# Changes to a minibinder against O-acetyl-ADP-ribose deacetylase

The target was a bacterial O-acetyl-ADP-ribose deacetylase.

Target sequence: MQYQCGPNILELVPGDICHQKVDAIVNAANDQLIAGGGVCGAIHKAAGPELSVACQAIGGCPTGESRITPGFKLPAKYVIHAVGPMWHSRSADAVQLESAYVSALTLASQHNCQSIAFPAISTGIFGYPLDEAAGIAIRTVAQFLEHQTQITLVRFVFMNDETFEAFRYAARRHLASTTVIGK

Starting binder sequence: MFKENLYQFFLELYENRLKLLDRMKEEKEEFKKKNKDGDDEEYDEAIERFEKYLKFLKRMIKIFAR

All structures and binding outcomes here were predicted by computation, and none was measured experimentally.

## Step 1

The binder's changes were E to K at position 4, L to Y at 6 and L to V at 13. E4 had touched target T149 and Q150, L6 target F144, and L13 target V102.

The predicted verdict was an impaired binder, and the starting design stayed. Y6 added hydrogen bonds to target S109 and the Q150 backbone, but K4 made no lasting contact and V13 lost V102. The losses may have outweighed the new bonds.

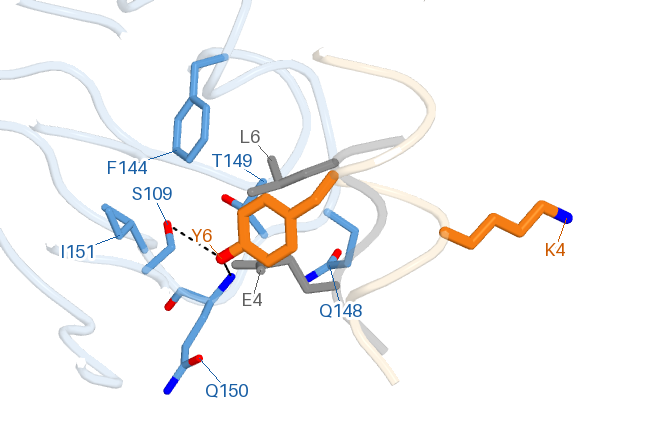
L to Y at 6 and E to K at 4 near target S109, F144, T149 and Q150, with old side chains gray, new ones orange and target residues blue. These views use one predicted model apiece and draw its polar contacts as dashes; the text goes by what most predictions agree on, which may be fewer bonds.

## Step 2

The change was Q to T at position 8, in the first helix, where Q8 had grazed target H147.

Predicted binding improved, making this the best design so far. T8 settled against H147, and binder F56 gained contact with target S103. The shorter, less flexible threonine probably fitted the histidine ring better.

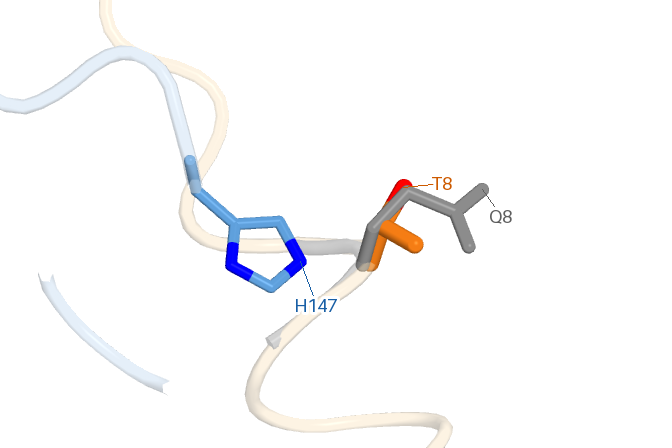
Q to T at 8 beside target H147.

## Step 3

The changes were E to G at position 4, N to S at 5, R to L at 49 and K to R at 52. In the opening loop, E4 had brushed target Q148 and Q150, and N5 had made a backbone hydrogen bond with Q148. In the second helix, R49 had touched target Q96, and K52 had formed a salt bridge with target E65.

Together they strengthened predicted binding and were carried forward. L49 still met Q96, S5 only skimmed the target, and G4 and R52 made no persistent contact. These contacts did not explain the gain.

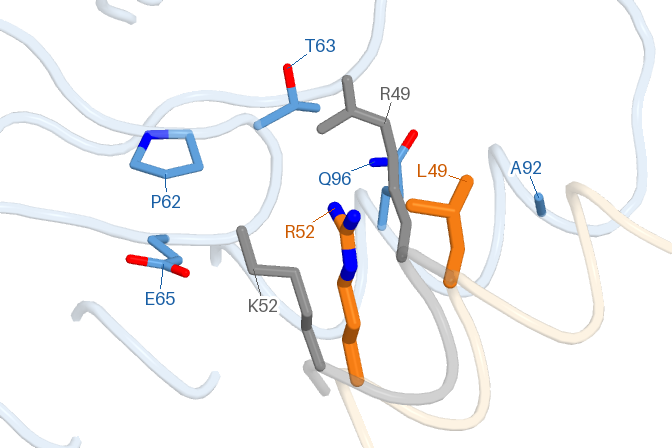
R to L at 49 and K to R at 52 near target E65 and Q96.

## Step 4

The changes were F to Y at position 10, L to S at 20 and F to V at 50. F10 had rested on target V102 and T106, and F50 on target V95, while L20 had no regular partner.

They left a stronger binder in the prediction and were kept. Y10 hydrogen-bonded to T106, V50 retained V95, and S20 grazed it. Binder T8 now hydrogen-bonded to target H147. Tyrosine's hydroxyl plausibly suited the polar threonine, though its contribution was not isolated.

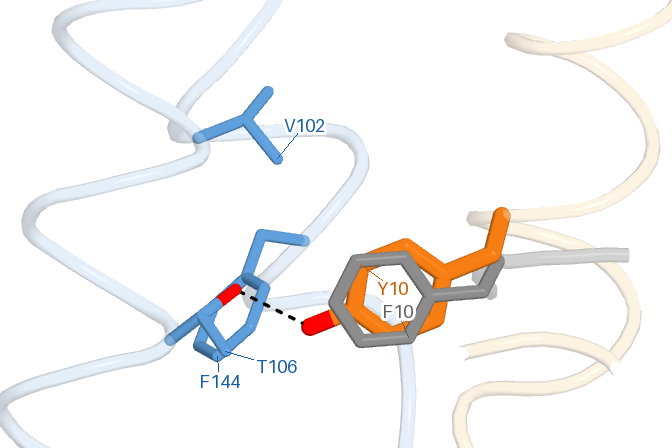
F to Y at 10 near target V102, T106 and F144.

## Step 5

The changes were L to F at position 13, R to E at 17, A to I at 46 and R to H at 52. L13 had touched target E98 and V102, and A46 had brushed target A92 and Q96. R17 and R52 had formed salt bridges with target E98 and E65, respectively.

The computed verdict was a severely impaired binder, and the changes were dropped. F13 and I46 made closer contacts, but both salt bridges vanished, and E17 placed a negative charge beside E98. That repulsion may have contributed.

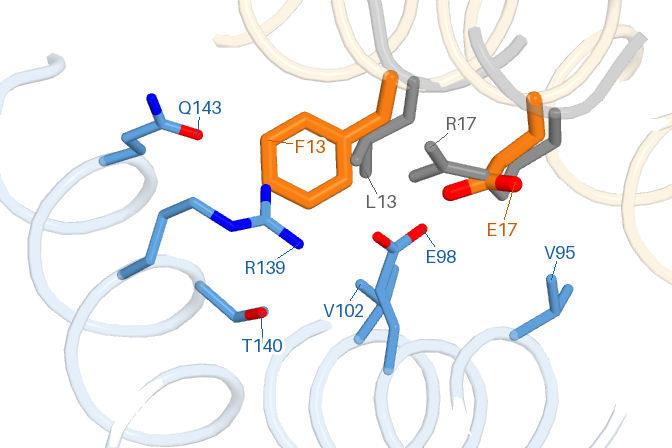
L to F at 13 and R to E at 17 near target V95, E98, V102 and Q143.

## Step 6

The change was L to M at position 6. L6 had nestled against target F144, H147 and T149.

Predicted binding deteriorated, so leucine stayed. M6 lost H147, and binder T8 lost its hydrogen bond to that residue. Branched leucine probably filled this site better than flexible methionine.

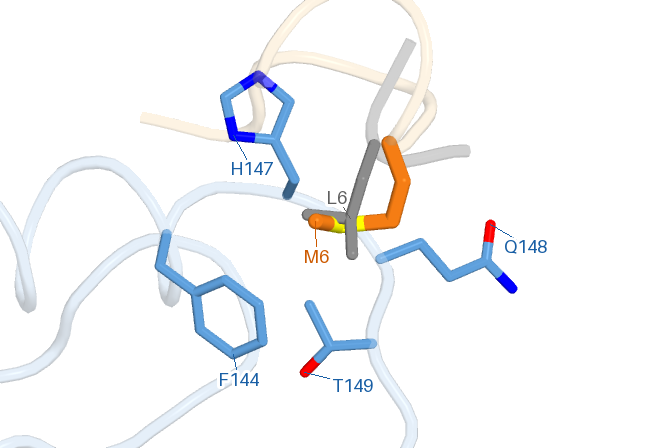
L to M at 6 near target F144, H147 and T149.

## Step 7

The change was R to I at position 17. R17 had lain against target V95 and formed a salt bridge with target E98.

This left modelled binding about as it was and was not adopted. I17 retained only V95. The salt bridge therefore seemed dispensable, perhaps because it barely repaid the cost of displacing water.

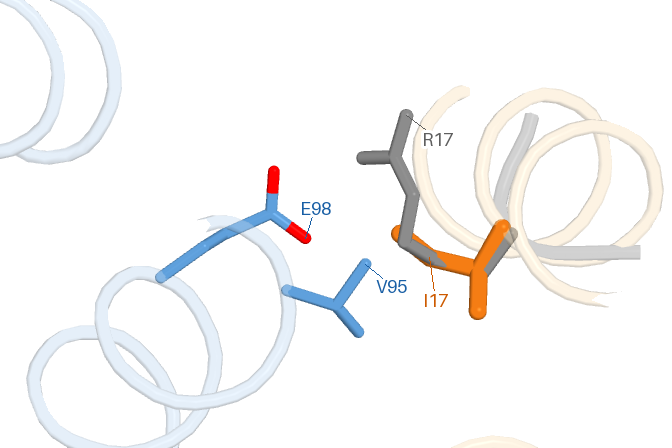
R to I at 17 beside target V95 and E98.

## Step 8

The changes were F to P at position 9, R to M at 17 and Y to I at 53. F9 had contacted target V102, Q143, F144 and H147. R17 had paired with target E98, while Y53 had hydrogen-bonded to E98 and covered target V95, S99 and V102.

They left a far weaker predicted binder and were discarded. The binder could not be placed reliably, so new contacts were unknown. Losing both aromatic rings and putting proline in a helix were likelier causes than losing R17.

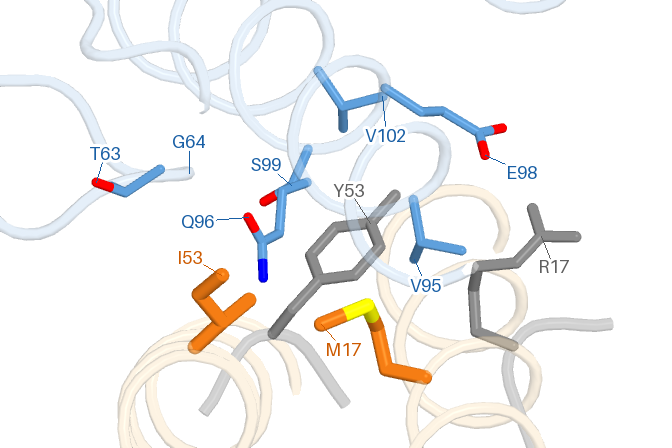
Y to I at 53 and R to M at 17 near target V95, E98, S99 and V102.

## Step 9

The changes were L to H at position 6, F to Y at 9, Y to D at 43 and R to F at 52. L6 and F9 had shared target F144 and H147, Y43 had leaned on target R90, and R52 had paired with target E65.

The predicted verdict was a greatly impaired binder, and nothing was kept. Y9 preserved the ring's contacts and hydrogen-bonded to the target's T140 backbone. However, H6 left F144, D43 left R90, and F52 touched E65 without a salt bridge. These losses probably outweighed the added bonding.

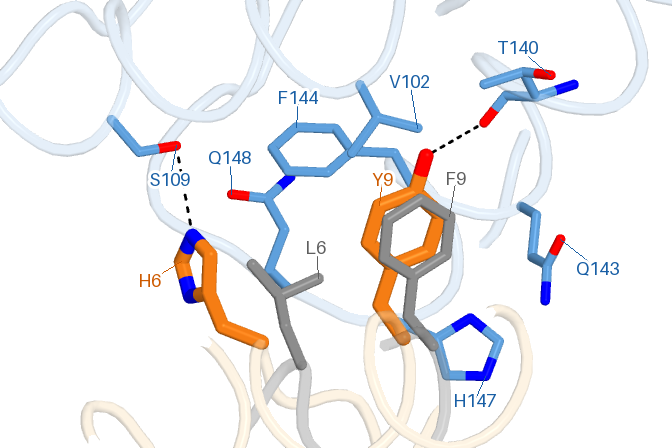
F to Y at 9 and L to H at 6 near target T140, F144, H147 and Q148.

## Step 10

The change was L to N at position 13. L13 had rested against target E98 and V102.

Predicted binding held roughly steady, and leucine was retained. N13 hydrogen-bonded to target Q143 instead, apparently offsetting the lost packing.

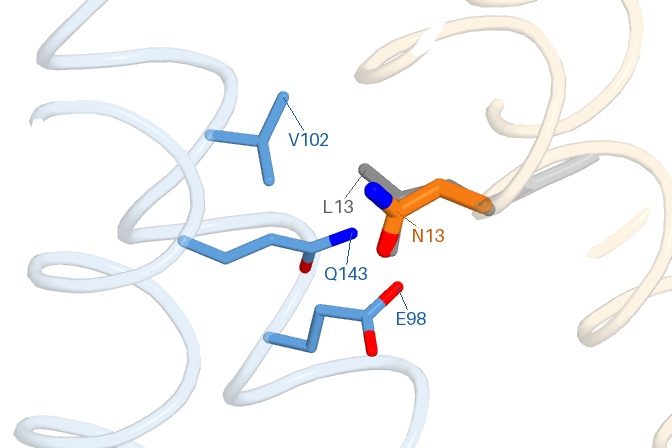
L to N at 13 near target E98, V102 and Q143.

## Step 11

The change was L to R at position 49, restoring the starting residue. L49 had only skimmed target P62, T63 and Q96.

This left computed binding essentially unchanged and was not carried forward. R49 lay against T63. The position seemed tolerant, suggesting that the gain in step 3 came from other changes.

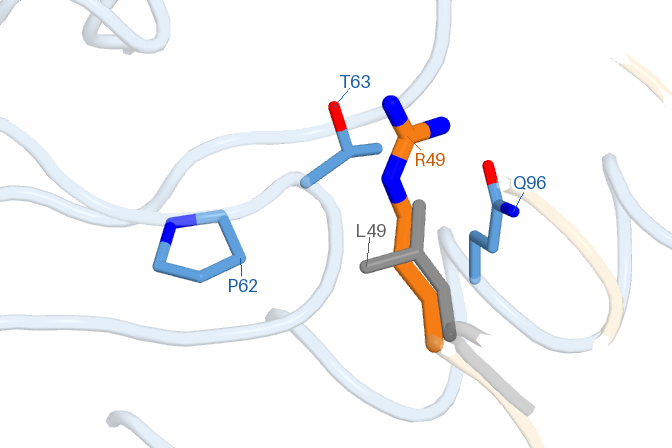
L to R at 49 near target P62, T63 and Q96.

## Step 12

The changes were F to H at position 2, Y to T at 10 and M to Y at 60. F2 had touched target Q148, Y10 had hydrogen-bonded to target T106, and M60 had grazed T106 and target Q110.

They left a much weaker binder in the model and were dropped. Y60 hydrogen-bonded to Q110, but H2 and T10 lost touch with the target, and binder L6 and T8 lost target H147. The binder's N-terminal region had probably loosened.

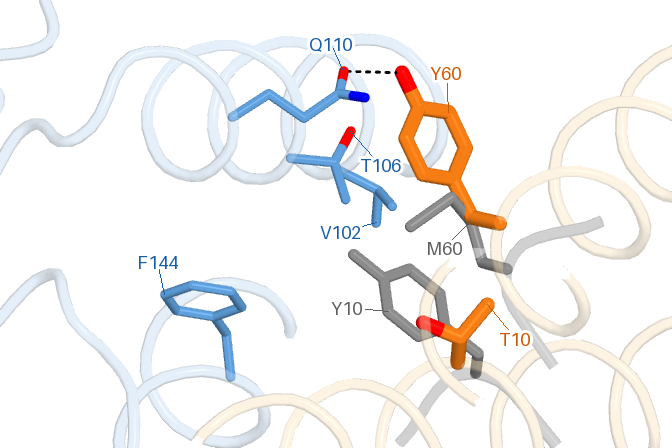
M to Y at 60 and Y to T at 10 near target T106 and Q110.

## Step 13

The changes were L to R at position 13, M to W at 24, E to W at 42 and F to S at 56. L13 had touched target E98 and V102, M24 target S91 and A92, and F56 target T106. E42 had formed a salt bridge with target R90.

The predicted verdict was a heavily impaired binder, so none was kept. R13 paired with E98 and both tryptophans contacted the target, but the R90 bridge disappeared and S56 fell out of contact. Lost packing at V102 and T106 may have contributed.

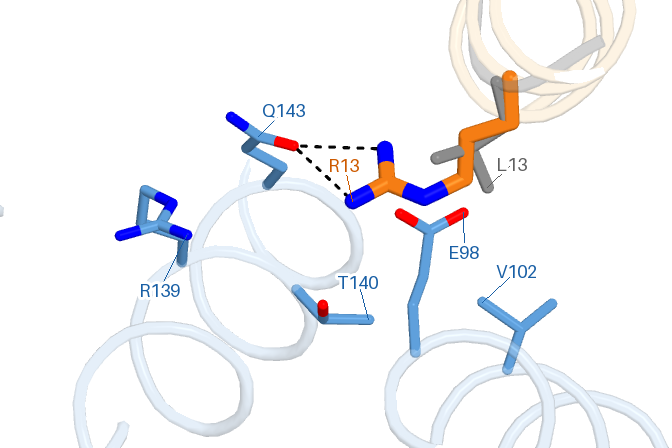
L to R at 13 near target E98, V102 and Q143.

## Step 14

The changes were L to M at position 6, F to V at 9 and Y to H at 10. L6 had touched target F144, H147 and T149, F9 had also reached target V102 and Q143, and Y10 had hydrogen-bonded to target T106.

Predicted binding deteriorated, and the best design so far stood. H10 preserved the T106 bond, but V9 lost V102 and Q143, and M6 again lost H147. Methionine had been unfavorable alone, so it could account for the decline.

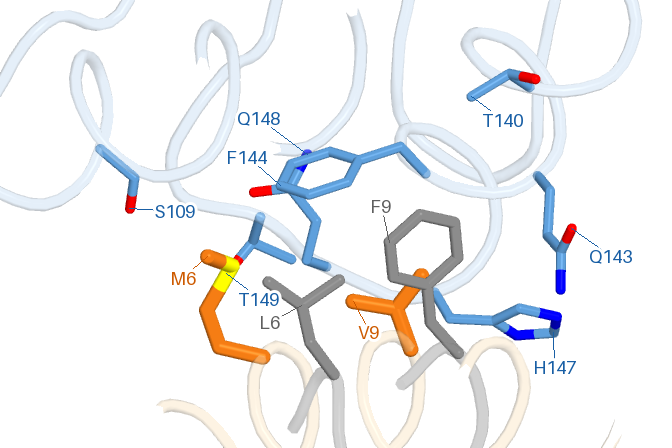
L to M at 6 and F to V at 9 near target Q143, F144 and H147.

## Step 15

The changes were M to I at position 24, F to Y at 31 and M to Q at 60. M24 had rested on target S91 and A92, M60 had grazed target T106 and Q110, and F31 had no regular partner.

They strengthened predicted binding and were kept. Contacts at all three positions stayed much the same, while binder F56 gained target V102. The contacts offered no clear explanation.

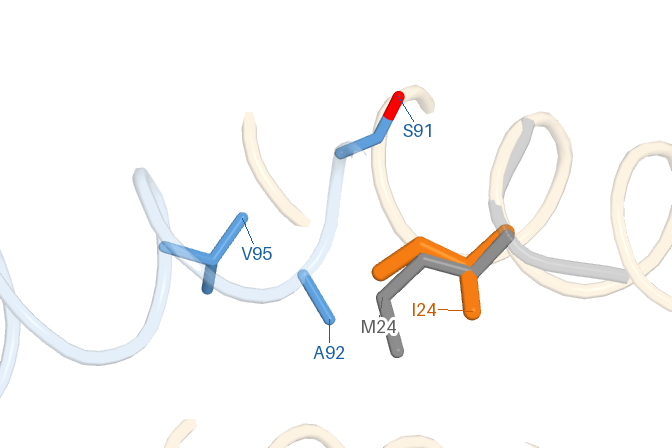
M to I at 24 near target S91, A92 and V95.

## What the target favored

Step 15 gave the best design overall, predicted to bind far better than the start and with a confidently modelled interface.

Final binder sequence: MFKGSLYTFYLELYENRLKSLDRIKEEKEEYKKKNKDGDDEEYDEAIELVERYLKFLKRQIKIFAR

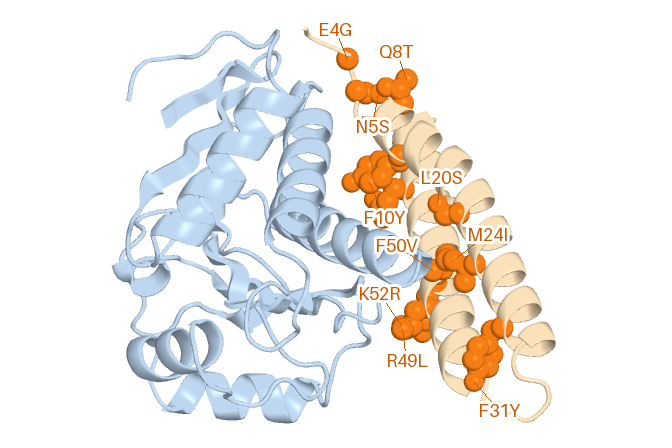
The final complex, with the target pale blue, the binder pale orange and side chains differing from the start as orange spheres.

The predictions favored branched leucine at binder position 6 against target F144, and threonine at 8 beside target H147. The best design also kept aromatic rings at 9, 53 and 56 around target V102, and tyrosine at 10 bonding to target T106, although none was tested alone. Compact hydrophobic residues at 24 and 50 met target A92 and V95, while binder E42 and R52 paired with target R90 and E65.

Binder positions 13, 17 and 49 tolerated asparagine, isoleucine and arginine, respectively. The predictions argued against methionine at 6 and, less directly, against removing the aromatic rings, putting proline in the first helix or placing an acid beside target E98. Extra hydrogen bonds did not rescue designs that gave up established packing.